# Mutating a nanobody against a Chloroflexota virulence factor domain-containing protein

Target sequence: MATIRIMYWKEIPVQIQILDGPNSKSIQLDSRFQEGVDAIAMFDGSAGTDAYIDSWHWGKEQNITTNAETESKNLADQYNKNFPNDFVKRIRDLHRSGTRKPSPGAVDHWLN

Starting nanobody, numbered sequentially along the chain: DVQLVESGGGLVQPGGSLRLSCAASESIFRYPLMAWYRQGPGEQRELVAVIFNNGRITYADSVKGRFTISRDNAKNMVYLLMSNLRPEDTAVYYCNRKRSSPWGQGTQVTVSS

Every structure and every effect on binding described here comes from computation, not experiment.

## 1. F29L and N54T

This mutant changes the binder's F29 in CDR1 and N54 in CDR2. Neither has assignable contacts, because the starting design cannot be placed reliably on the target. Under these mutations, the predicted interface becomes weaker. The mutant also lacks a reliable pose, so contacts offer no explanation, and the starting design remains the running best.

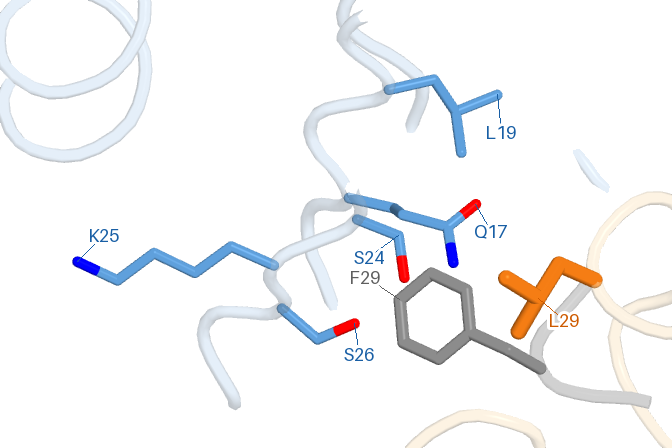
F29L near target Q17, L19 and S24, with the old side chain gray, the new one orange and target residues blue. Each close-up shows one of several predicted models, with close polar atoms joined by dashes; some don't hold up in repeat predictions, and the text doesn't count them.

## 2. F29L, N54T and R99A

The same pair is joined by R99A in CDR3, again on the unplaced starting design. This variant is predicted to bind more strongly than the running best, and all three mutations are kept.

A pose emerges. The binder's L29 makes a backbone hydrogen bond to target R5, and T54 rests against target Q15. Binder A99 packs against target D50 and bonds through its backbone to D54, both helical residues. Only R99A separates this mutant from the first. Arginine's charge should suit those aspartates, so its bulk may have been the obstacle.

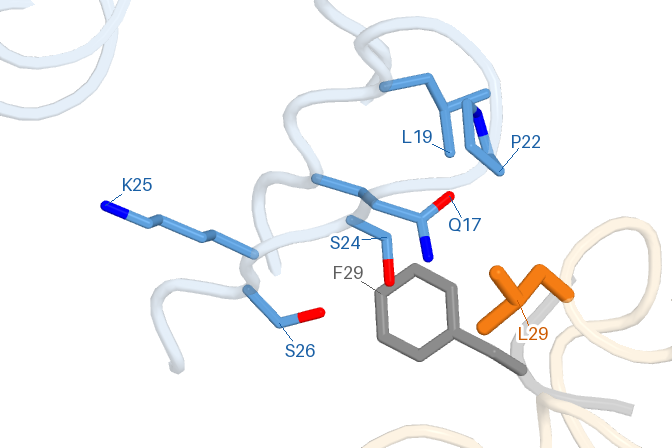
F29L near target L19, P22 and S24.

## 3. P32N

The binder's P32, in CDR1, lies against target strand residues M7, W56, H57 and W58. Put simply, P32N is predicted to make the binder stick much less tightly, and it is dropped. No dependable pose remains. Proline probably both stiffens the loop and offers a nonpolar ring to the tryptophans, which asparagine cannot do.

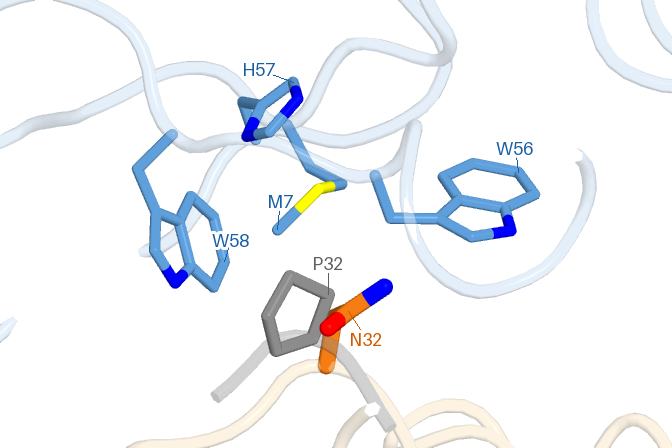
P32N with target M7, W56, H57 and W58.

## 4. L29F, R56K and K98H

Binder L29 bonds through its backbone to target R5, R56 in CDR2 grazes target Q34 and Y52, and K98 in CDR3 lies against target D54. The computed effect of the three mutations on target engagement is a large reduction, so none is kept. The pose becomes uncertain. Losing lysine's charge beside an aspartate could matter, but no mutation is tested alone.

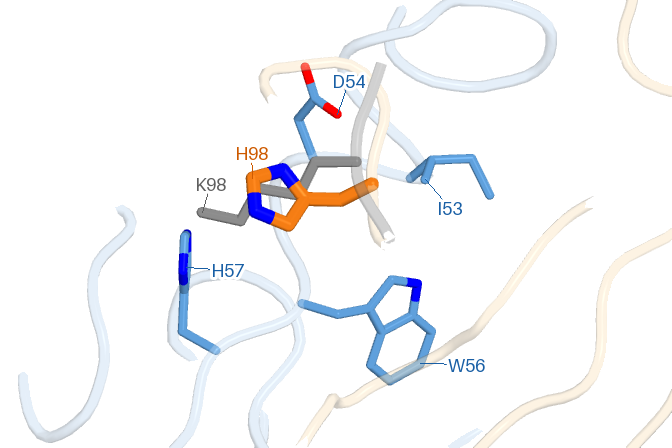
K98H, overlaid on the earlier pose, with target I53, D54, W56 and H57.

## 5. N53K

The binder's N53, in CDR2, packs against target W58. Relative to the running best, N53K is predicted to bind far worse and is discarded. The mutant has no convincing placement. A long, charged lysine may fit poorly against these strands, especially with target R5 nearby.

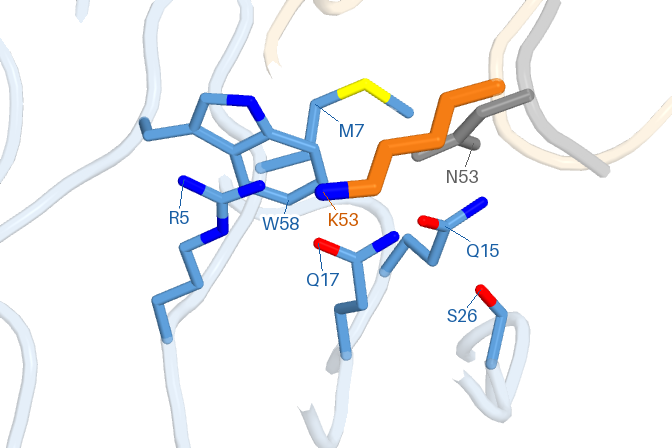
N53K, overlaid on the earlier pose, with target R5, Q15, Q17 and W58.

## 6. Y31F

Binder Y31, in CDR1, only brushes target W58. Under Y31F, the modelled interface becomes stronger, and this mutant is the new running best.

The phenylalanine is just as marginal a contact. Elsewhere, binder L29 gains packing against target L19 and P22, and T54 gains a hydrogen bond to target Q15. Removing the hydroxyl seems to act indirectly, perhaps by letting the loops settle differently.

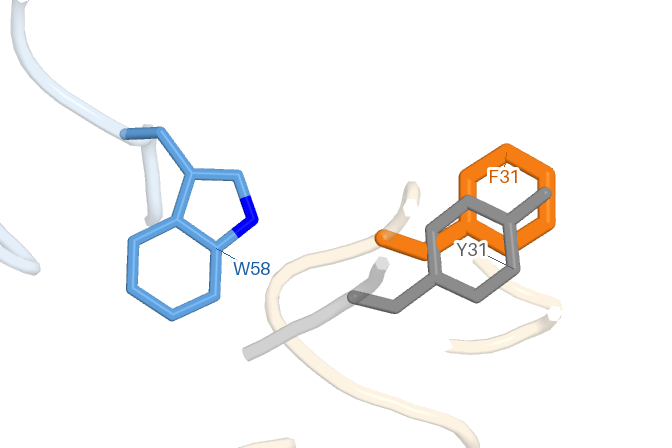
Y31F beside target W58.

## 7. F31I, F52T and A99P

Binder F31 skims target W58, F52 in CDR2 packs against target M7 and W56, and A99 meets target D50 and D54. The triple variant is expected to bind much less strongly than the running best, which stands.

No reliable pose survives. Threonine removes an aromatic surface, and proline lacks the backbone NH that may have bonded to target D54, but their shares of the loss cannot be separated.

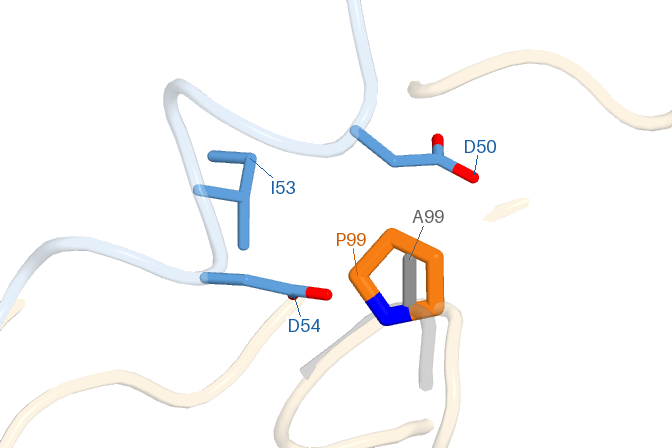
A99P, overlaid on the earlier pose, with target D50, I53 and D54.

## 8. L29I

The binder's L29 packs against target L19 and the loop residue P22, besides its backbone bond to R5. L29I is predicted to make the binder stick less tightly, so leucine stays.

Isoleucine retains target R5 and L19 but misses P22, and several contacts of binder P32, N53 and T54 shift. Branching closer to the backbone probably suits this nonpolar patch less well.

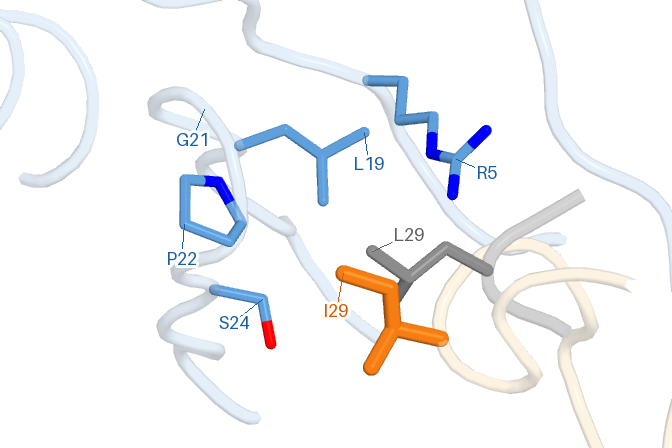
L29I with target R5, L19 and P22.

## 9. F52Q

Binder F52 rests on target M7 and W56. The predicted effect of F52Q on engagement is a steep decline, and phenylalanine is retained. The mutant cannot be placed with confidence. This single change suggests that the methionine and tryptophan need a broad nonpolar partner, which a polar amide does not supply.

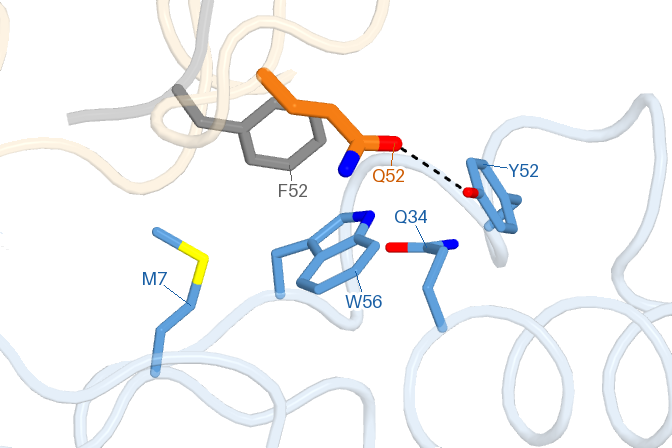
F52Q with target M7, Q34, Y52 and W56.

## 10. L29Y, R30Y and N53T

Binder L29 contacts target R5, L19 and P22, while its neighbor R30 grazes target W58. Binder N53 hydrogen-bonds to target Q17 and packs against W58. Relative to the running best, the combination is predicted to bind worse and is set aside.

Binder Y29 moves to target S24, Y30 takes over target L19 and makes a backbone bond to W58, and T53 bonds to target Q15. Binder P32 loses target H57, and T54 loses its Q15 bond and S26 packing. The new contacts apparently do not repay those lost.

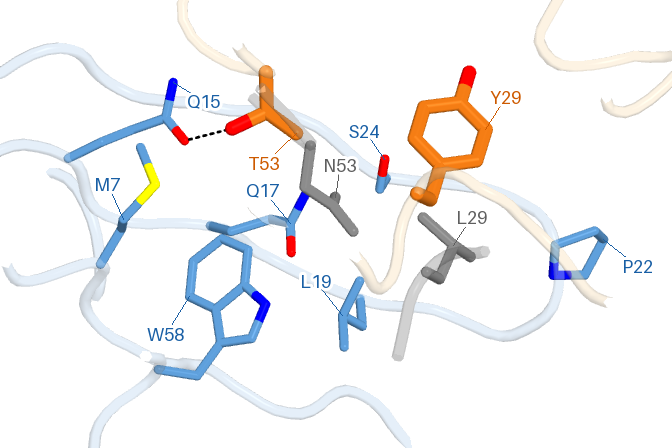
L29Y and N53T with target Q15, Q17, L19, S24 and W58.

## 11. P32Y, T54N and S101A

Binder P32 sits against target W56, H57 and W58. Binder T54 packs against target M7, Q15 and S26 and hydrogen-bonds to the last two, while S101 in CDR3 has no lasting contact. Under these mutations, the computed interface becomes far weaker, and none carries forward. The pose is unresolved. Given P32N, the loss of proline is a plausible but unisolated cause.

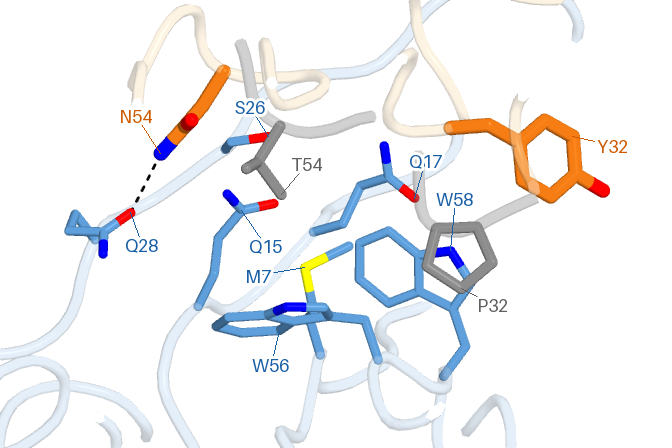
T54N and P32Y with target M7, Q15, S26, W56 and W58.

## 12. T54N

Binder T54, which touches target M7, Q15 and S26, now returns to asparagine on its own. This variant is predicted to bind more strongly and becomes the running best.

The asparagine packs against target Q15 and hydrogen-bonds to Q28, while binder P32 regains target M7. Those gains may outweigh the lost threonine contacts. T54N alone is therefore unlikely to explain the previous result.

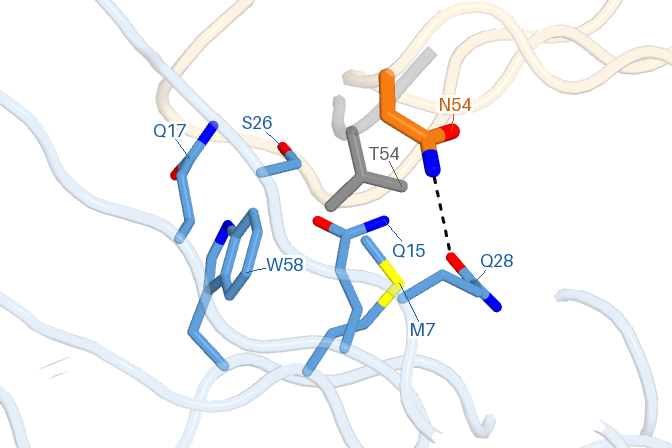
T54N with target Q15, S26 and Q28.

## 13. L33V

The binder's L33, in CDR1, spans target I53 on a helix and W56 on a strand. L33V is predicted to loosen the binder's hold greatly and is rejected. Valine touches only target W56, and new packing between binder R56 and target Q34 does not compensate. The shorter side chain seems unable to bridge both nonpolar residues.

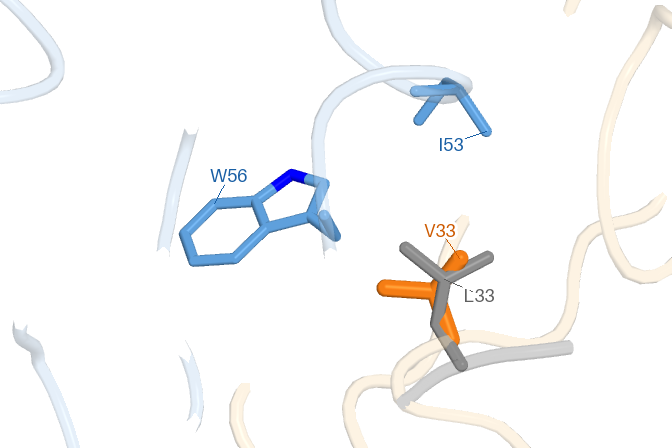
L33V with target I53 and W56.

## 14. P32G

Binder P32 again contacts target M7, W56, H57 and W58. The modelled effect of P32G on engagement is a large reduction, so proline stays. No trustworthy pose is found. Asparagine, glycine and, in combination, tyrosine all give this result, suggesting that proline's particular shape and rigidity matter more than size alone.

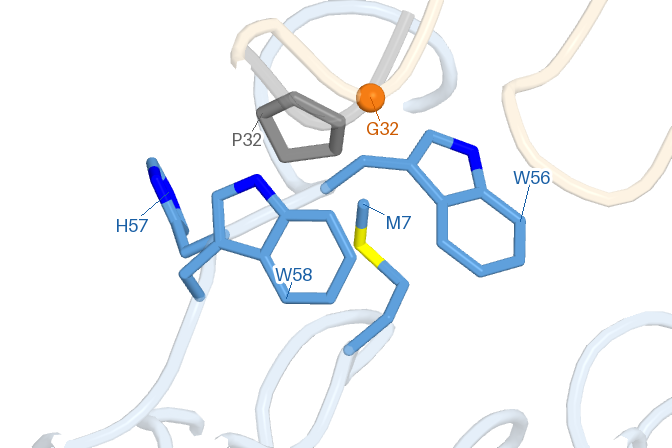
P32G with target M7, W56, H57 and W58.

## 15. N53S

Here binder N53 hydrogen-bonds to target Q15 and packs against W58. Relative to the running best, N53S is predicted to bind better and is carried forward.

Serine bonds to target Q17 and still meets W58, while binder L29 gains a backbone bond to that tryptophan. Together with N53K, this suggests a tight site suited to a small polar group.

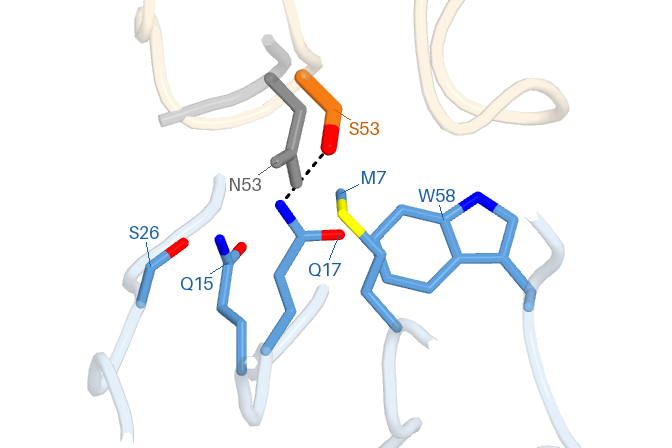
N53S with target Q15, Q17 and W58.

## 16. L29R

Binder L29 packs against target L19 and P22, with backbone bonds to R5 and W58. Under L29R, the predicted interface weakens, and the running best is unchanged.

Arginine keeps target R5 and P22 and bonds to the backbone of G21, but gives up L19 and W58. As with isoleucine and tyrosine, the replacement fails to cover both L19 and P22, which may be leucine's advantage.

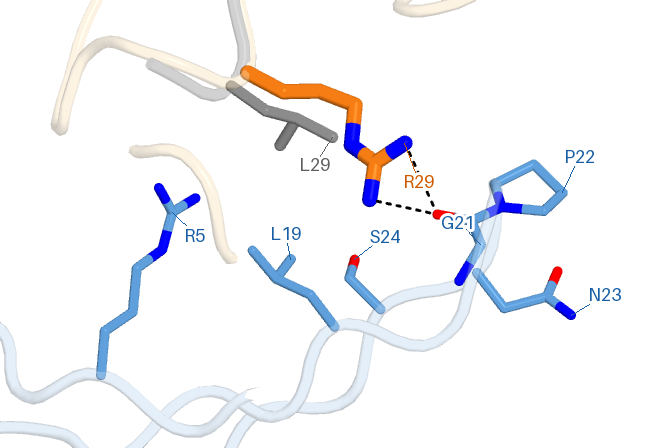
L29R with target R5, L19, G21 and P22.

## 17. R30G

The binder's R30 makes only glancing contact with target W58. The R30G variant is computed to bind much less strongly and is not kept.

Glycine just skims target R5 and W58. Binder L29 loses its bond to target W58, and K98 loses target D54. The residue's own contacts do not explain so large a drop, but glycine may loosen CDR1.

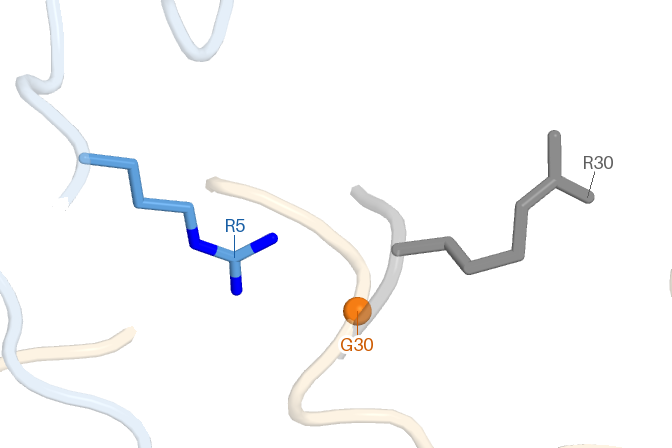
R30G near target R5.

## 18. N54T and S101G

Binder N54 packs against target Q15 and bonds to Q28, while S101 has no persistent contact. Together, the mutations are predicted to make the binder stick more tightly, and both are kept.

Binder T54 bonds to target Q15 and packs against Q15 and S26, while G101 stays out of steady contact. Binder S53 adds a backbone bond to target Q17, R56 bonds to target Q34, and A99 reaches target I53. Binder L29 and S53 both let go of target W58. Neither mutation can be credited alone, and since T54N helped earlier, the preference at 54 may depend on residues 53 and 101.

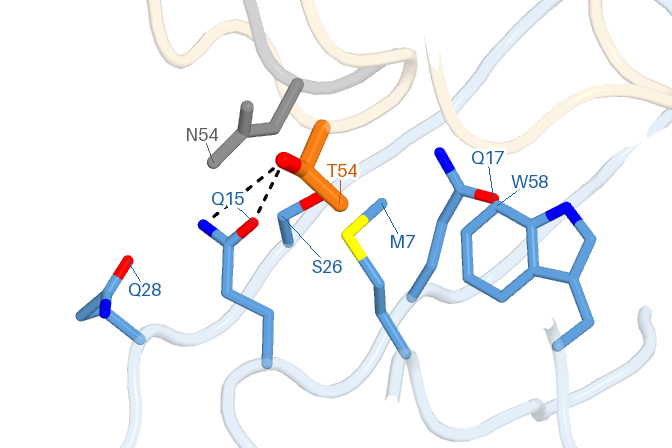
N54T with target Q15, S26 and Q28.

## What this target wants

The best design overall carries F29L, Y31F, N53S, N54T, R99A and S101G. It has a confidently modelled interface and is predicted to bind far better than the start.

Final sequence: DVQLVESGGGLVQPGGSLRLSCAASESILRFPLMAWYRQGPGEQRELVAVIFSTGRITYADSVKGRFTISRDNAKNMVYLLMSNLRPEDTAVYYCNRKASGPWGQGTQVTVSS

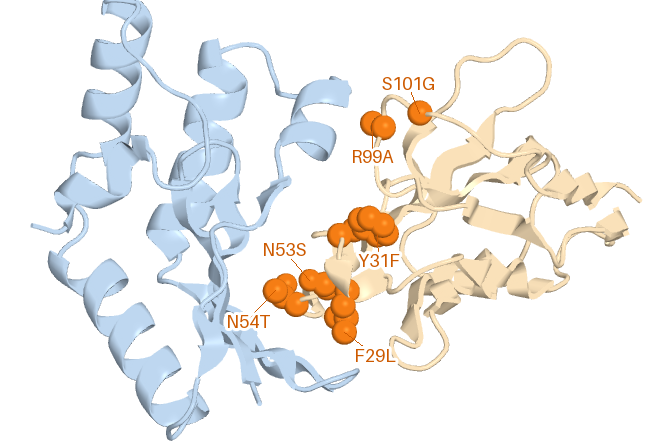
The final complex, with the target pale blue, the binder pale orange and side chains that differ from the start as orange spheres.

The predictions favor a nonpolar center, with binder P32 against target W56, H57 and W58, F52 against target M7 and W56, and L33 bridging target I53 and W56. The binder's framework L47 also covers target I53. At the edge, they favor leucine at binder position 29 for target L19 and P22, and phenylalanine over tyrosine at 31.

Along the target's strands, they favor compact polar side chains: serine at binder position 53 for target Q17, and threonine or asparagine at 54, depending on context, for target Q15. On the helical side, binder R56 bonds to target Q34, while a small A99 fits against target D50 and I53 and joins S100 in bonding to target D54.

The changes to avoid in the binder, according to the predictions, are replacing P32, shortening L33, making F52 polar, and placing glycine at 30, lysine at 53 or arginine at 99.